Designing a minibinder against FabZ

The surface this binder covers on FabZ, the 3-hydroxyacyl-[acyl-carrier-protein] dehydratase of Syntrophobacter fumaroxidans, combines a strand with accessible backbone, a largely hydrophobic helical patch and several loops. The 94-residue minibinder meets it mainly through helices 2 and 4. All structures and binding outcomes here are computed predictions, not measurements.

Target sequence: MDIAKIMGYLPHRYPFLLVDRILELTSEEIVGLKNVTINEPFFQGHFPGEPIMPGVLIIEALAQTGGVLAFTLVSDFRGKPIYFMGMDKVRFRKPVRPGDQLILKLKILKRRGPTFKMSAEAFVEEQLVAEAELLATIGAAKSEREA

Starting binder: GEEDYKAFIEKSIELFSKNLDKKDGLSLFVLANVQFLRYAMEFGAYPEKLAKKFEKLGKKFAKKNKDSDDGSVITLISDFKFLMKFQKNYAKNR

Predicted complex (target, then binder):
């Protein structure tokens, strides 16, 4: 899945669309790719003389990739937001630097209607650099929030 | 909608506050940061009152963990100040 198709699923645009390609996609799993370049806007000031991708932005890249999977499973996704309901087991294991390619792997652990629990793992050169469990929902029903 | 995102920010801040000293605190800190990032991206806006609340909690987390040797804790504390500024600047330039 190329960037044009990704932009059809995700509302995110420059400079906060953090997934370049989908490499693998099933009904249960997704693998995305992000090239990390020196020209990323978050390298301005993080850190002078030592560019390191902020860990929270790695989690956001995972979340966007998981969002593509979730949207492919919902027949009426257009115009619907995705919300993070929770996160667990967040770890940052290795720094990510310009020149790295992030491999973004997510698997559905549990689904209940529009709500998804996913395992999320980011790799550089087959080494785990970050991980989390994500709980997200598509188009949180106004009645659920208002109840 | 924008009200929905603000509600999720408020819930995320509340969960982080209640779990500041627990092992879940790191993950809930990340959750709250992600909520602000996504709000800035979706609406080109920075919720000043909620951001001040979150910044106070982030500083408290950093103080409580100042001697931590946990790489994930150190990473999150070092990123936090930068990310709040980064999101604010993005919202202003939108």
């Amino acid at each position: 899945m190329d960037i044009a198709k990704i932009m059809g699923y995700l509302p995110h645009r420059y400079p906060f669309l953090l997934v370049d390609r989908i490499l693998e996609l099933t009904s249960e799993e997704i693998v995305g790719l992000k090239n990390v370049t020196i020209n990323e806007p978050f390298f301005q000031g993080h850190f002078p003389g030592e560019p390191i991708m902020p860990g929270v932005l790695i989690i956001e890249a995972l979340a966007q990739t998981g969002g593509v999977l979730a949207f492919t499973l919902v027949s009426d996704f257009r115009g619907k937001p995705i919300y993070f309901m929770g996160m667990d087991k967040v770890r940052f294991r290795k720094p990510v630097r310009p020149g790295d390619q992030l491999i973004l792997k997510l698997k559905i652990l549990k689904r209940r209607g529009p709500t998804f629990k996913m395992s999320a793992e980011a790799f550089v050169e087959e080494q785990l650099v970050a991980e989390a469990e994500l709980l997200a929902t598509i188009g949180a029903a106004k009645s659920e929030r208002e109840a | 909608g924008e009200e929905d995102y603000k509600a999720f920010i408020e819930k995320s801040i509340e969960l982080f506050s209640k779990n500041l000293d627990k092992k879940d605190g790191l993950s809930l800190f990340v959750l709250a940061n992600v909520q602000f990032l996504r709000y800035a991206m979706e609406f080109g806006a920075y919720p000043e009152k909620l951001a001040k609340k979150f910044e106070k909690l982030g500083k408290k987390f950093a103080k409580k963990n100042k001697d931590s040797d946990d790489g994930s804790v150190i990473t999150l504390i070092s990123d936090f100040k930068f990310l709040m500024k980064f999101q604010k600047n993005y919202a202003k330039n939108r």

Each mutant is built on and compared with the reference, meaning the best design so far, initially the starting binder.

1. Asp4→Glu, Arg38→His and Tyr90→Glu alter a hydrogen bond to target Tyr83, a salt bridge to target Glu60 and packing on target Pro15, respectively. This mutant is predicted to show weaker binding than the reference. Binder His38 still hydrogen-bonds to Glu60, but both new glutamates are largely disengaged. Losing the charge pair probably contributes, since histidine is mostly neutral.

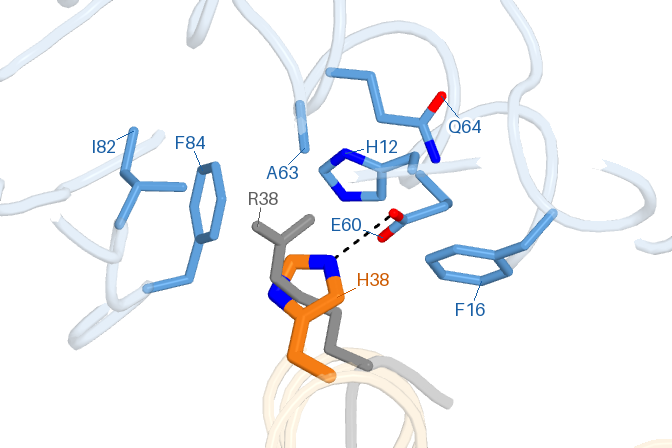
Arg38→His near target Phe16, Glu60 and Phe84, with the old side chain gray, the new one orange and target residues blue. Only one of the repeated predictions is pictured each time, with dashes for its possible hydrogen bonds; only those that persist from model to model count as bonds in the text.

2. Leu31→Val, Thr75→Val and Leu83→Met change residues lying against the target's strand, Phe92 and the Val56 patch, respectively. Predicted affinity comes out far behind the reference. Binder Val31 no longer reaches target Phe84, Met83 loses target Val56, and binder Ser27 loses its hydrogen bonds to the target backbone. Poorer hydrophobic fit may be unsettling helix 2.

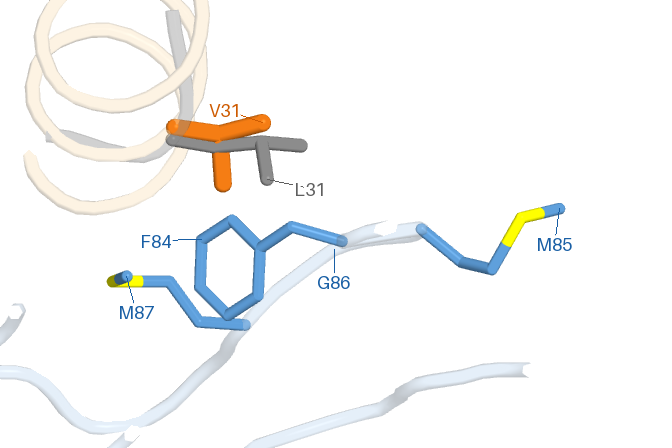
Leu31→Val beside target Phe84, Gly86 and Met87.

3. Leu31→Ala and Arg38→Gln, both at residues touching target Phe84, come with Asp79→Asn, where the aspartate hydrogen-bonds to target His46 and the Gly55 backbone. This binder is predicted to stick far worse than the reference. Its Ala31 keeps only target Met87, Gln38 forms no salt bridge, and Asn79 only grazes the target. Smaller or neutral replacements seem to loosen several anchors at once.

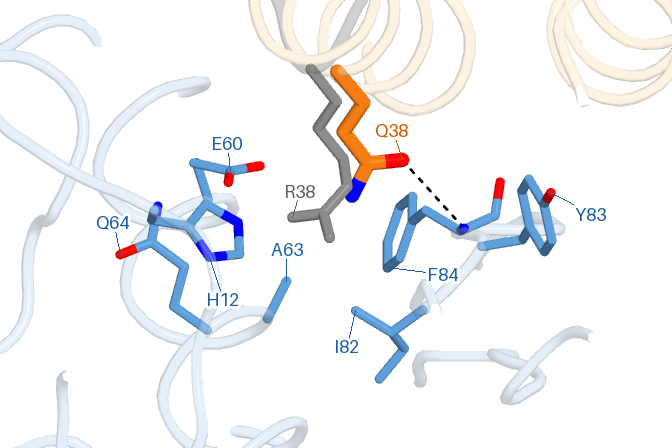
Arg38→Gln near target Glu60 and Phe84.

4. Leu50→Met lies away from the interface, while Asp79→Ser and Leu83→Ala change residues resting on target Pro54. Binding is expected to be weaker than the reference's. Binder Ser79 still touches target His46 and Pro54 but makes neither hydrogen bond, and Ala83 merely brushes target Val56. Both side chains are probably too short here.

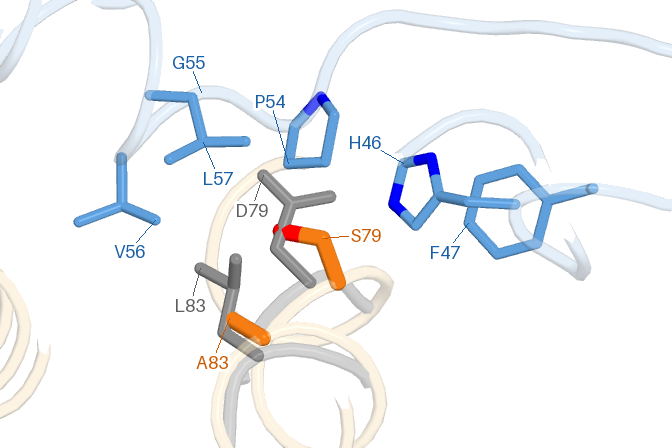
Asp79→Ser and Leu83→Ala near target His46, Pro54 and Val56.

5. Met41→Tyr, Thr75→Leu and Phe82→His replace residues touching target Phe16, Phe92 and the Phe42/Pro54 surface, respectively. Modelled affinity falls behind the reference. Binder Tyr41 and Leu75 keep their partners, while His82 gains hydrogen bonds to the backbone of target Gln44 and Gly45 but leaves Phe42 and Pro54. Those bonds may not repay the lost nonpolar packing.

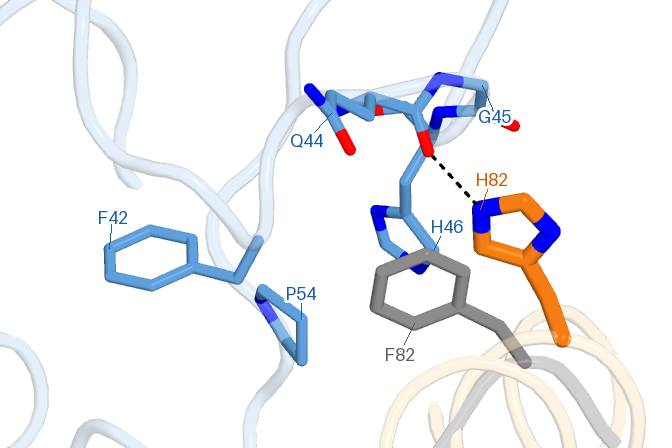
Phe82→His among target Phe42, Gln44, Gly45 and His46.

6. Ser27→Gly removes a side chain bonded to the backbone of target Lys89 and Val90, Asp70→Ser replaces the salt-bridge partner of target Arg91, and Tyr90→Phe alters the ring on target Pro15. This binder is predicted to hold far less well than the reference. Its Phe90 adds target Tyr14, but the backbone bonds and the salt bridge vanish, which likely matters more. Glycine also tends to destabilize helices.

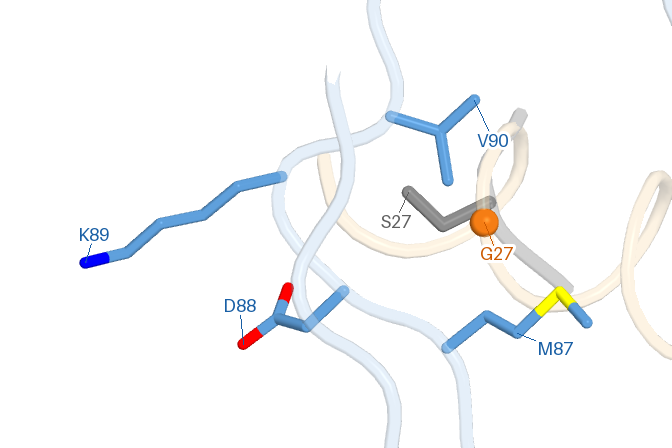
Ser27→Gly beside target Met87 through Val90.

7. Asp4→Glu, Met41→Lys and Phe86→Arg change contacts with target Tyr83, Phe16 and the Pro41/Phe42 pair, respectively. Predicted binding is much weaker than the reference's. Most contacts survive, and binder Arg86 even hydrogen-bonds to the Pro41 backbone, so contacts alone explain little. The cost may lie in stripping water from charges placed against the target's phenylalanines.

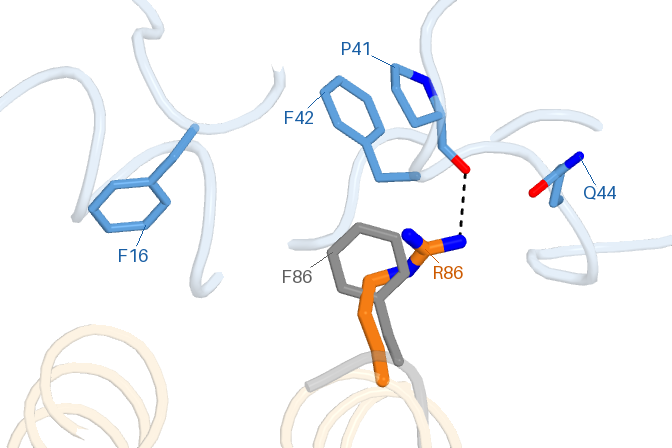
Phe86→Arg near target Pro41 and Phe42.

8. Ser27→Asn, Gln35→Trp and Ser72→Ile all replace residues that hydrogen-bond to target backbone, at Lys89/Val90, Phe84 and Phe92 respectively. Computed affinity trails the reference by a wide margin. Binder Asn27 and Trp35 keep those bonds, but Ile72 loses both its own and another to target Arg91. Trp35 also leans on target Tyr83, which binder Asp4 abandons. Either disruption could be responsible.

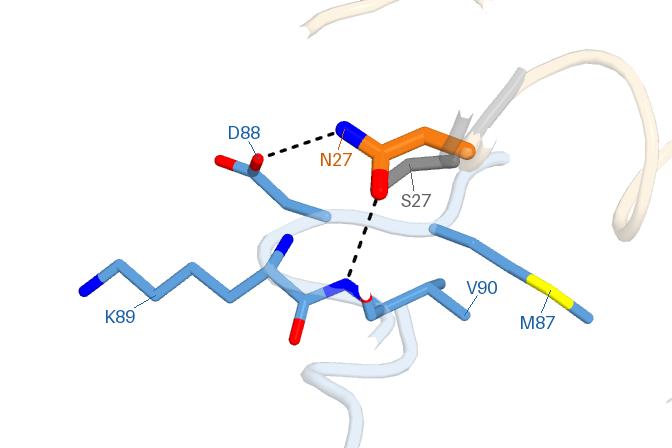
Ser27→Asn beside target Asp88, Lys89 and Val90.

9. Asp4→Val, Asp24→Ala and Asp79→Tyr remove carboxylates next to target Tyr83, Asp88 and His46, respectively. The resulting binder is expected to stick far worse than the reference. Its Ala24 ends a like-charge pairing, but the hydrogen bonds from positions 4 and 79 to Tyr83 and His46 disappear. Binder Tyr79 does bond to the backbone of target Gly55 and Val56, yet its bulk may shift helix 4, which loses contacts on either side.

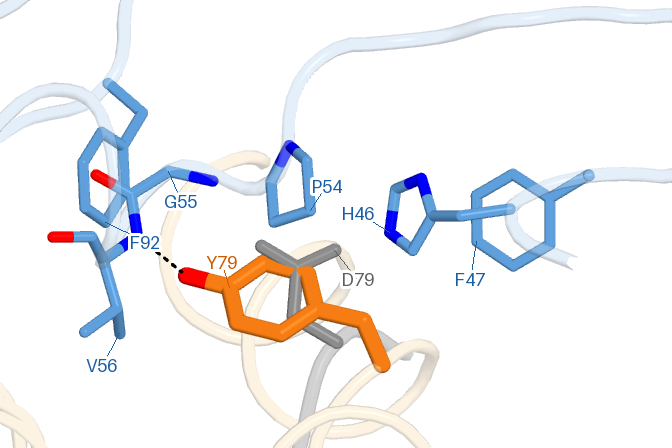
Asp79→Tyr near target His46, Gly55 and Val56.

10. Arg38→Lys, Ser72→Leu and Phe82→Leu change partners of target Glu60, Arg91 and Phe42, respectively. This mutant is predicted to show far weaker binding than the reference. The binder cannot be placed reliably on the target, so there are no contacts from which to infer a cause.

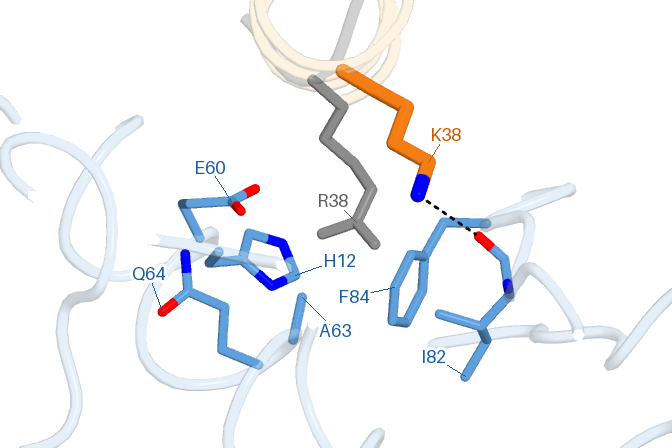
Arg38→Lys with target Glu60 and Phe84.

11. Asp24→Thr, Leu26→Tyr and Ser72→Ala affect residues beside target Asp88, Val90 and Arg91/Phe92, respectively. Predicted affinity comes out behind the reference. Binder Thr24 removes the like charge and Tyr26 extends to target Phe92, but Ala72 makes no lasting contact. Losing the serine's hydrogen bonds plausibly outweighs both gains.

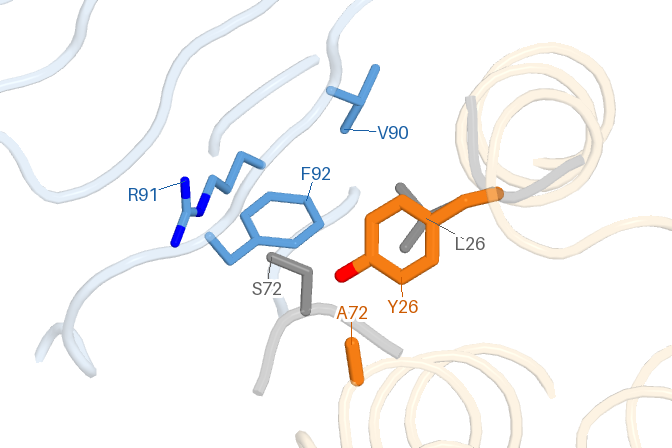
Leu26→Tyr and Ser72→Ala near target Val90, Arg91 and Phe92.

12. Arg38→Pro, Asp70→Glu and Asp79→Gly replace the charged partners of target Glu60, Arg91 and His46, respectively. This binder is modelled as gripping far worse than the reference. None of the new residues engages appreciably, not even Glu70, which keeps the charge. Proline and glycine probably weaken their helices as well.

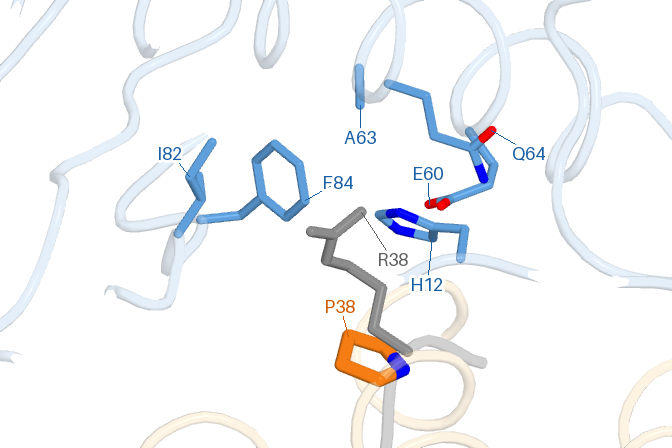
Arg38→Pro near target Glu60 and Phe84.

13. Phe8→Ile changes a residue on target Tyr83 and Met85, Ser27→Asn revisits the bonds to target Lys89 and Val90, and Gly71→Phe replaces a glycine that only skims target Phe92. Binding is predicted to be stronger than the reference's, so all three mutations carry forward into a new reference. Binder Phe71 covers target Phe92, Arg93, Lys94 and Pro95, Ile8 keeps its partners, and Asn27 retains the backbone bonds while adding one to target Asp88. The added aromatic packing is a likely contributor, especially as Asn27 did not rescue mutant 8, but no mutation is tested alone.

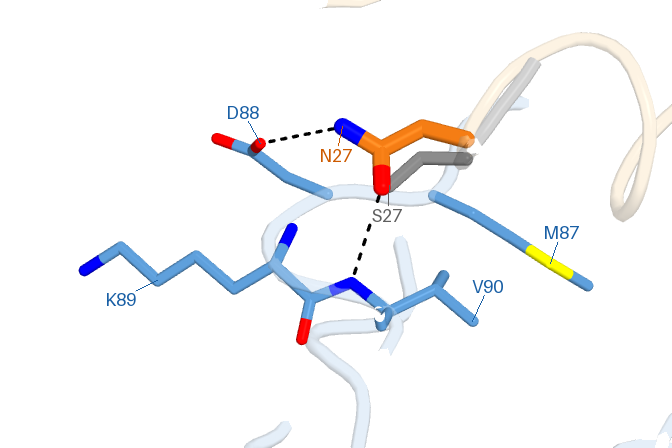
Ser27→Asn with target Met87, Asp88, Lys89 and Val90.

14. Tyr5→Trp, Asp70→Pro and Leu76→Lys alter, respectively, packing on target Tyr83, the salt bridge to target Arg91 and a glancing contact with target Val56 and Phe92. Computed affinity lands far behind the new reference. Binder Trp5 stays on Tyr83, but neighboring helix 1 contacts slip, Pro70 cannot pair with Arg91, and Lys76 finds no partner. The lost salt bridge and a charge near hydrophobic surface are both plausible causes.

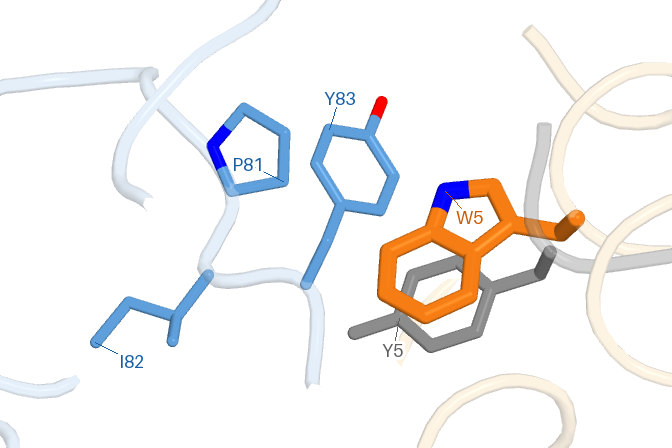
Tyr5→Trp beside target Pro81, Ile82 and Tyr83.

15. Glu3→Lys changes a residue with no regular target contact, while Gln35→Asn and Ser72→Thr change those bonded to the backbone of target Phe84 and Phe92. This binder is predicted to stick better than the reference, and all three mutations are kept. Its Lys3 stays free, Asn35 keeps its bond, and Thr72 preserves the bonds to target Arg91 and Phe92 while also packing against Phe92. Binder Leu31, Val34 and Leu76 gain contacts, though Val30 loses one. The conservative changes may seat the helices more snugly, but their contributions cannot be separated.

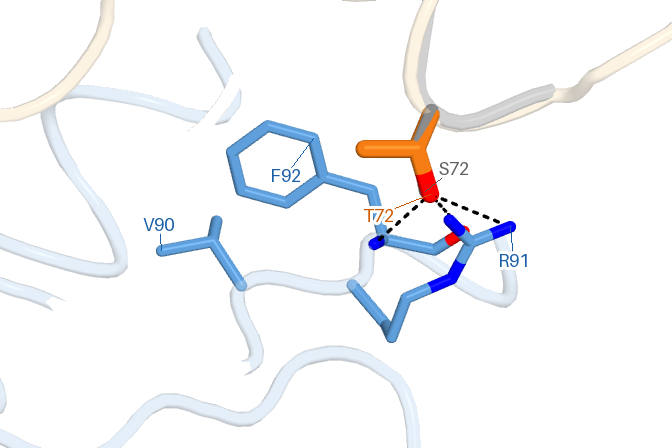
Ser72→Thr beside target Val90, Arg91 and Phe92.

The best design by prediction is mutant 15, whose interface is modelled with confidence. It differs from the start by Glu3→Lys, Phe8→Ile, Ser27→Asn, Gln35→Asn, Gly71→Phe and Ser72→Thr.

Final binder: GEKDYKAIIEKSIELFSKNLDKKDGLNLFVLANVNFLRYAMEFGAYPEKLAKKFEKLGKKFAKKNKDSDDFTVITLISDFKFLMKFQKNYAKNR

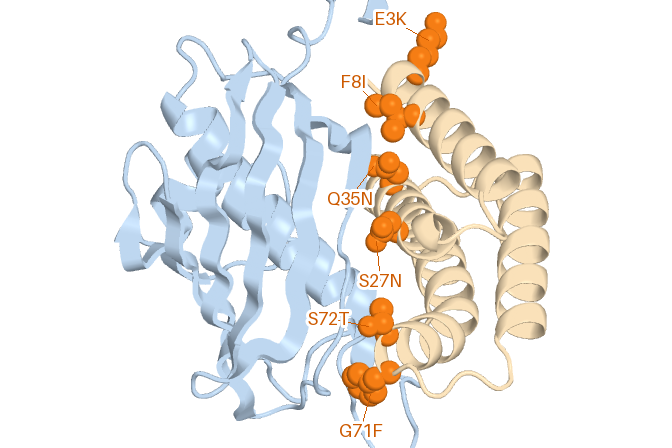
The final complex, with the target pale blue, the binder pale orange and the side chains that differ from the start as orange spheres.

So what does FabZ want from a binder? Allowing for mutations being tested in groups, the predictions favor a hydrophobic center: binder Val30, Leu31 and Val34 around target Met87, and binder Phe82, Leu83 and Phe86 across target Phe42, Pro54 and Val56. An aromatic residue at binder position 71 appears to extend that surface usefully onto the target's Phe92 to Pro95 loop.

Around this center, they favor compact polar side chains that reach target backbone, namely Asn at binder positions 27 and 35 and Thr or Ser at 72. They also favor keeping binder Arg38, Asp70 and Asp79 opposite target Glu60, Arg91 and His46, respectively. They disfavor shrinking the binder's leucines at 31 and 83, removing the hydroxyl at 72, placing charges against the target's hydrophobic patches, and swapping helical anchor residues for glycine or proline.